Fitting a nanobody to a CdiI immunity protein

The surface this nanobody covers is a patch of helices and adjoining loops, where aromatic side chains and cysteines lie among polar and acidic groups. It belongs to a CdiI immunity protein domain-containing protein from Enterobacterales. All structures and outcomes here are computed predictions, untested by experiment.

Target sequence: MNIALKEEILKNRNDLIEGTFCFSLFEERFFYPSLLDDLIDNSILFIKENGSDAEVKDFLSWLVNCVDQCFLSHKDEGDLYTIKNYSSEIEKNWMNVWKQKINEINN

Starting nanobody: EVQLVESGGGLVQPGGSLTLSCAASGFTFSIARMAWYRQAPGKKRELVAGIITRSLIKYMDSVKGRFTISRDNAKNSVYLQMNSLRAEDTAVYYCAAATSAGKWYEEDFDYWGQGTLVTVSS

Computed backbone of the complex, before any changes:
């Protein structure tokens, strides 16, 4: 079990840790594709080397729910949350590429 | 078994404050969307506030600036701080939870508590 890689992935679960994809999206309201790519790549590598892990699977399910909600909240005029660099292309890539990769990992 | 147990309701004068708490068990709390709903006599149940993460929060317009929703994942608890209370805030307040992304309609929530009564009266 690669504990260091798992800890790096799960830093995102703690939205107080700067430099993670989750902190950037939730607190700084900025979607960084490179941070998401790194998170997905690390998750693929972890599963390839260590197999299924319940804690990582739960985190990835949580991540999908949170990112989906960020886009829903951005579009809701009654919601104070917005994504500063929102574009329809970023959301389309989330739905069609990044989310699909995460769901494949969680199979 | 899933349980949501509200507490903290009571009688308070207009302009006063109350803190509601909801203790959750029986599901993975950290991934859940949590919400407070309220139902006044003769009215439909309505969303008061919802929370996913510390910054993914929604409030109904009439409570913005007066109510604050928060969560403590270590204690499996969600809170509603209610300040500057008005007579129209009188209602039974319900805690609700969902384990999937969605909107903030009543039918989007899977689990409900039994409610706690808040009465704002002079």
């Amino acid at each position: 079990m690669n504990i260091a890689l798992k800890e790096e992935i799960l830093k995102n679960r703690n939205d107080l840790i700067e430099g993670t994809f989750c902190f950037s999206l939730f607190e700084e309201r900025f979607f960084y594709p490179s941070l998401l790519d790194d998170l997905i790549d690390n998750s693929i590598l972890f599963i390839k080397e260590n197999g299924s892990d319940a804690e990582v699977k739960d985190f990835l399910s949580w991540l999908v729910n949170c990112v989906d909600q960020c886009f829903l909240s951005h579009k809701d005029e009654g919601d104070l949350y917005t994504i500063k660099n929102y574009s329809s292309e970023i959301e389309k890539n989330w739905m069609n590429v990044w989310k699909q990769k995460i769901n494949e990992i969680n199979n | 078994e899933v349980q949501l147990v509200e507490s903290g309701g009571g009688l308070v004068q207009p302009g006063g404050s109350l803190t509601l708490s909801c203790a959750a068990s029986g599901f993975t709390f950290s991934i859940a969307r949590m919400a407070w709903y309220r139902q006044a006599p003769g009215k439909k149940r309505e969303l008061v506030a919802g929370i996913i993460t510390r910054s993914l929060i929604k409030y109904m317009d009439s409570v913005k600036g007066r109510f604050t929703i928060s969560r403590d994942n270590a204690k499996n608890s969600v809170y509603l701080q209610m300040n500057s209370l008005r007579a129209e805030d009188t209602a039974v307040y319900y805690c609700a939870a969902a384990t999937s992304a969605g909107k903030w309609y009543e039918e989007d929530f899977d689990y409900w508590g039994q409610g706690t009564l808040v009465t704002v009266s002079s």

Each trial makes one or more substitutions in the working design, the best nanobody so far, and is judged against it.

The first trial makes S55T in CDR2, where the serine hydrogen bonds to target E27. Predicted affinity is about the same, so serine stays. Threonine rests against E27 and hydrogen bonds to the backbone of target F26 instead, which looks like an even trade.

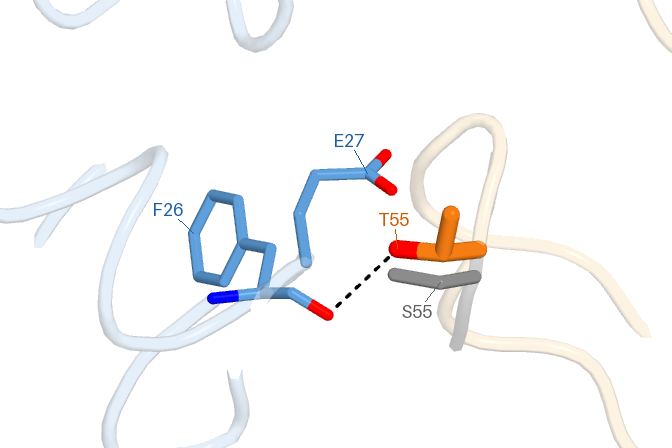
S55T beside target F26 and E27, with the old side chain gray, the new one orange and target residues blue. Throughout, dashed lines are the polar contacts of just the one model drawn; the text counts only contacts that most of the models share.

Next, S30I replaces a CDR1 serine that grazes target W62. The substitution is computed to be unfavorable and is dropped. The variant cannot be placed reliably on the target, so contacts offer no explanation, though a larger side chain may lack room here.

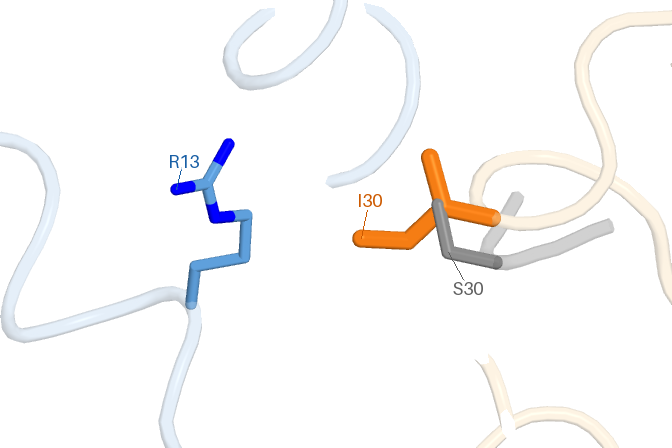
S30I near target R13.

T53I changes a CDR2 threonine that lies against target F26. Predicted affinity holds roughly steady, and threonine remains. Isoleucine reaches both F26 and W62 of the target, and binder W104 meets target Q69. However, binder R54 leaves target L16 and binder S55 loses its hydrogen bond to target E27, so gains and losses may cancel.

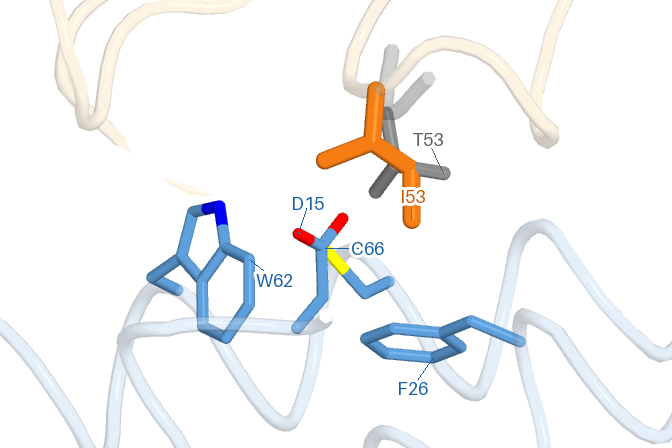
T53I among target D15, F26, W62 and C66.

In CDR3, G102P replaces a glycine that only brushes target Q69 and L72. Predicted affinity increases, and the proline joins the working design. It sits against target N65, while binder I31 gains contact with target D58 and binder R54 moves from target L16 to D15 and E27. Binder K58 gives up its salt bridge to target D76, and binder A101 leaves N65. Proline restricts a backbone that glycine leaves flexible, so it may steady the loop in a better overall fit.

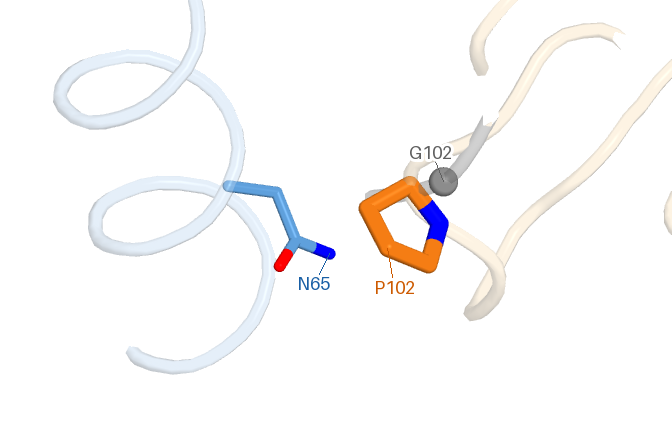
G102P beside target N65, with the old binder overlaid on the new pose.

I52L, A98S and A101P come together. In CDR2, I52 contacts target Q69, while neither CDR3 alanine has a lasting partner on the target. The combination is computed to be unfavorable and is set aside. L52 meets target C66, P101 meets target S61, and S98 makes no stable contact. Binder R54 loses target E27, binder P102 loses target N65, and framework N73 loses a hydrogen bond to target D15. These losses may explain the result, but cannot be traced to one substitution.

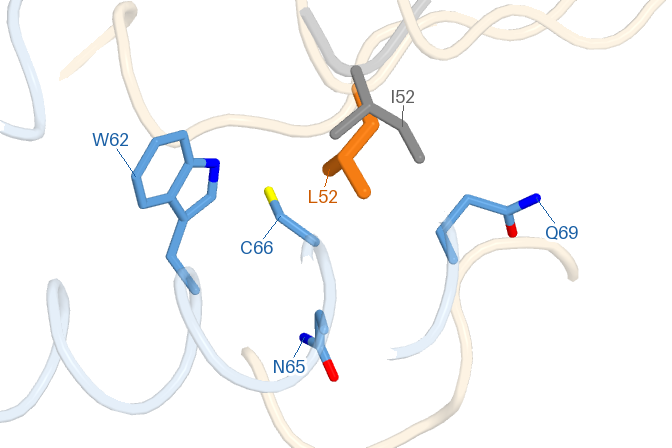
I52L with target W62, N65, C66 and Q69.

The next trial pairs I52L with S55T. The isoleucine touches target Q69, and the serine now hydrogen bonds to target E27 and the F26 backbone. Predicted affinity increases, and both substitutions are carried forward. L52 spans target C66 and Q69, while T55 keeps the backbone hydrogen bond and nestles against F26 and E27, although binder P102 eases away from target N65. Closer packing in CDR2 is a plausible reason. S55T alone was neutral in an earlier design, but neither substitution is isolated in this one.

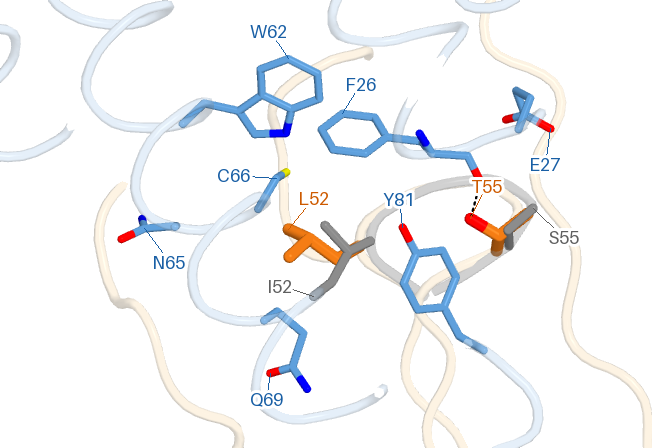
I52L and S55T with target residues including F26, E27, C66 and Q69.

P102G restores the CDR3 glycine, at a point where the proline only skims target N65. Predicted affinity decreases sharply, so proline stays. No dependable bound arrangement emerges. Such a large effect from so light a contact suggests that proline matters mainly for the shape of the loop.

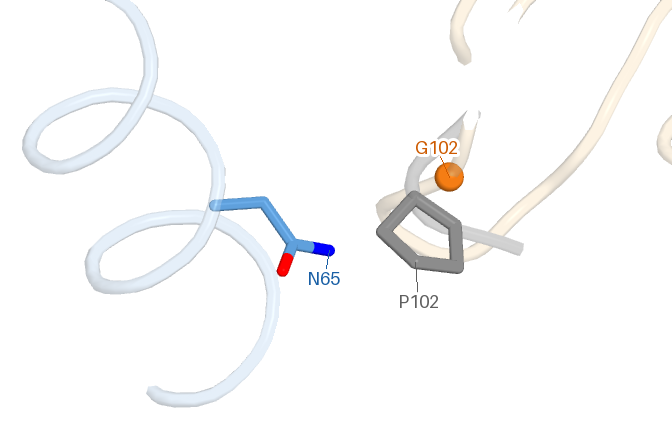
P102G near target N65, overlaid on the earlier design's pose.

T53I, R54K and P102Q are tried as a group. T53 leans on target F26, and P102 lightly touches target N65. R54 forms salt bridges with target D15 and E27 and hydrogen bonds to the D15 backbone. The group is computed to be strongly unfavorable and is discarded, its position on the target uncertain. Lysine keeps the charge but lacks arginine's broad, flat guanidinium group for bridging several partners, and glutamine may loosen CDR3. Either could contribute.

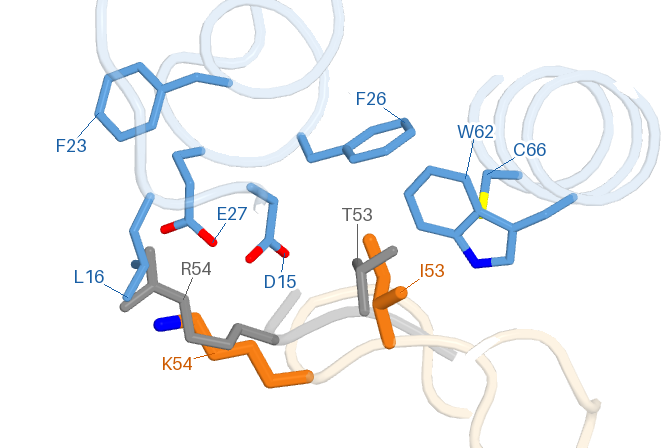
T53I and R54K with target residues including D15, F26, E27 and W62.

Another trial combines L52I, L56I and K103R. Both CDR2 leucines contact target C66 and Q69, and L56 also reaches target C70 and Y81. K103 in CDR3 has no regular partner. There is a large decrease in predicted affinity, and none is kept. The modelled complex is too uncertain to show new contacts. Isoleucine branches nearer the backbone than leucine and may fit this patch less well, though the three effects cannot be separated.

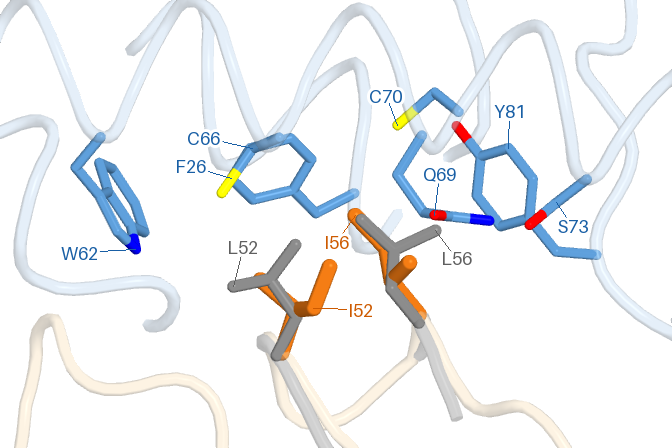
L52I and L56I with target residues including C66, Q69, C70 and Y81.

S30E and T53L alter a serine at the fringe of target R13 and W62 and the threonine that meets target F26. Predicted affinity decreases steeply, leaving the working design unchanged. Glutamate might in principle pair with R13, but no reliable structure supports this. Both new side chains are larger, so crowding at either site is possible.

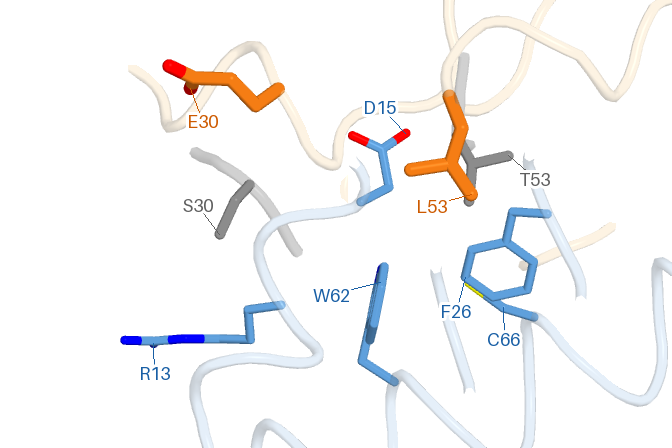
S30E and T53L with target R13, D15, F26, W62 and C66.

L52F and R54K change the leucine against target C66 and Q69 and the arginine between target D15 and E27. This pair is computed to be highly unfavorable and is not retained. The nanobody has no clear placement. A rigid phenyl ring may be too bulky for the leucine's space, or lysine may fail to span the two acids.

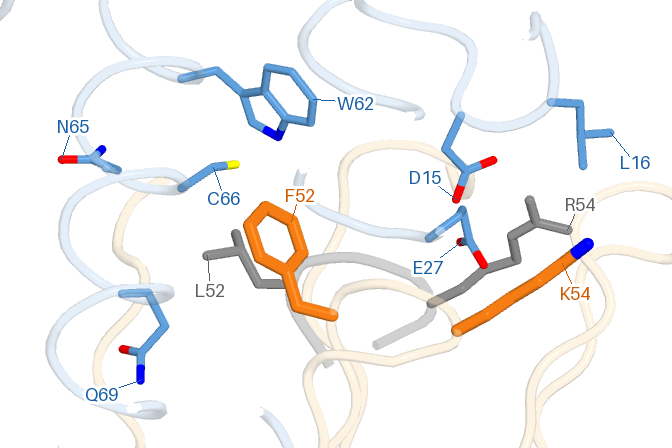
L52F and R54K with target residues including D15, E27, C66 and Q69.

S30M, on its own, replaces the CDR1 serine that just reaches target R13 and W62. Predicted affinity decreases greatly, and serine is kept. There is no trustworthy complex to inspect. Since flexible methionine and branched isoleucine both fare poorly, the position may need a small or small polar residue.

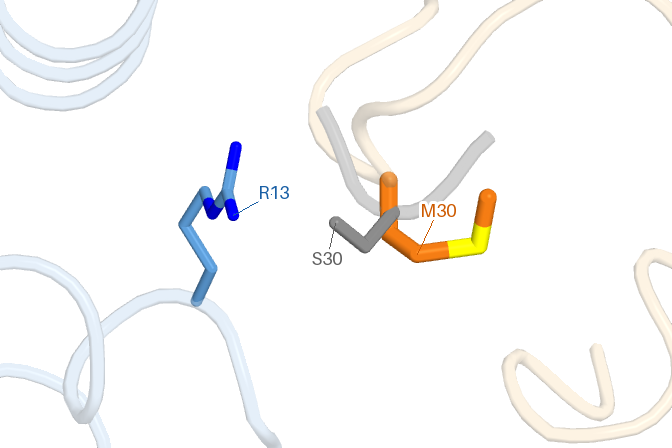
S30M near target R13, overlaid on the earlier design's pose.

T99L, A101P and Y105G change three CDR3 residues, none of which consistently touches the target in the working design. The set is computed to be favorable, and all three are adopted. L99 and G105 make no lasting contact, P101 grazes target N65, and binder P102 settles back against N65. These contacts explain little, so the benefit may come from loop shape, perhaps stiffened by adjacent prolines. A101P also appeared in an unfavorable combination, and no single substitution can take the credit.

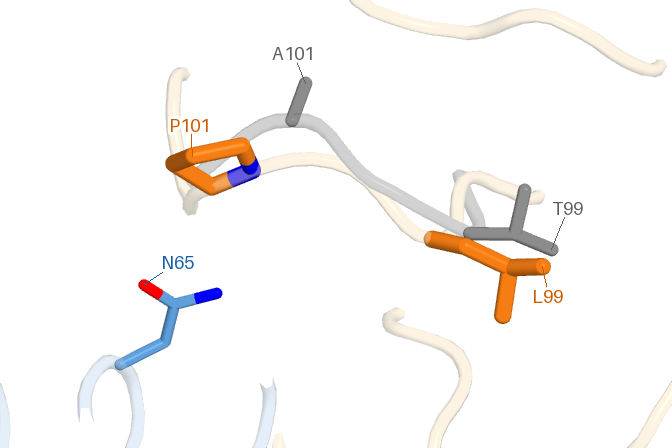
T99L and A101P with target N65.

L56H replaces the CDR2 leucine surrounded by target C66, Q69, C70 and Y81. The result is a large decrease in predicted affinity, and leucine stays. The variant's contacts cannot be assigned with confidence. A flat, polar imidazole probably suits the cysteines and the tyrosine ring less well than a nonpolar leucine does.

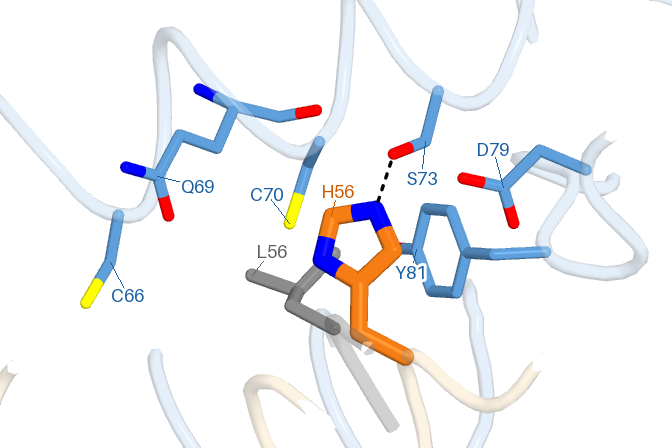
L56H among target C66, Q69, C70, S73, D79 and Y81.

S30R, K58R and P102G involve all three CDRs. S30 brushes target R13 and W62, K58 has no steady partner, and P102 rests on target N65. Together they are computed to be strongly unfavorable and are dropped, with no convincing bound structure. P102G was costly alone and could account for this, while an arginine at binder position 30 may add bulk and like charge near R13.

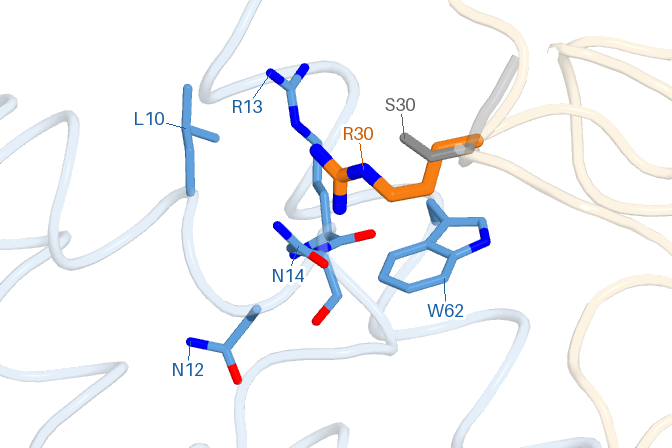
S30R near target L10, N12, R13, N14 and W62, overlaid on the earlier design's pose.

R54K and T55N change neighbors in CDR2. The arginine bridges target D15 and E27, and the threonine touches target F26 and hydrogen bonds to its backbone. Predicted affinity decreases sharply, and neither is kept. The new contacts are uncertain. Lysine may disrupt the salt bridges, and asparagine may not reproduce threonine's compact fit.

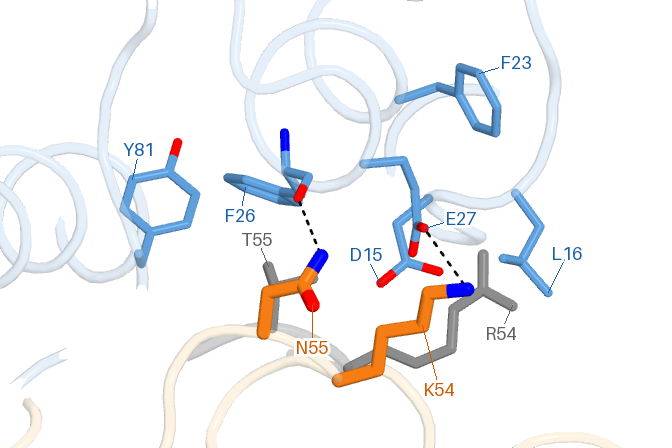
R54K and T55N with target D15, L16, F23, F26, E27 and Y81.

The best design overall carries I52L, S55T, T99L, A101P, G102P and Y105G, and its predicted affinity is far higher than that of the starting nanobody. Its interface is modelled with confidence.

Final nanobody: EVQLVESGGGLVQPGGSLTLSCAASGFTFSIARMAWYRQAPGKKRELVAGILTRTLIKYMDSVKGRFTISRDNAKNSVYLQMNSLRAEDTAVYYCAAALSPPKWGEEDFDYWGQGTLVTVSS

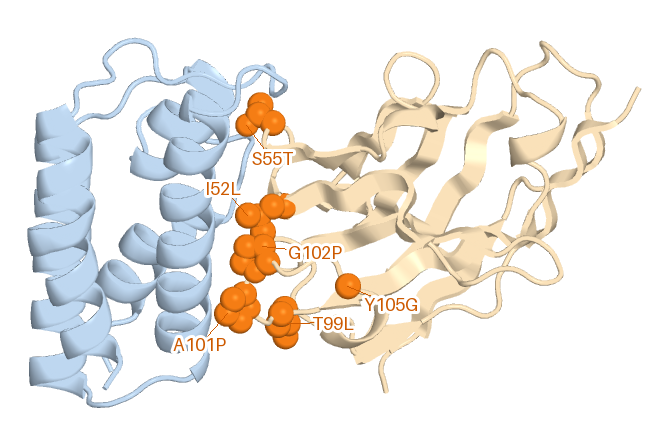
The final complex, with the target pale blue, the binder pale orange and side chains that differ from the start as orange spheres.

Against this target, the predictions favor an interface carried by CDR2. Leucines at binder positions 52 and 56 cover target C66, Q69, C70 and Y81. Threonines at 53 and 55 meet target F26, with T55 hydrogen bonding to its backbone, although isoleucine at 53 and serine at 55 do about as well in the starting design. Binder R54 bridges target D15 and E27. Outside CDR2, binder I31 lies against target R13, D58 and W62, and framework N73 hydrogen bonds to D15. The predictions also favor a small serine at binder position 30 and a proline at 102 beside target N65, the latter probably for its hold on loop shape.

The clearest things to avoid in the binder are larger side chains at 30, histidine at 56 and glycine at 102, each computed to be unfavorable alone. Lysine at 54 is disfavored in every combination tried, but is never tested singly. The case against phenylalanine at 52, leucine at 53, asparagine at 55 and isoleucine at 56 likewise rests on combined trials.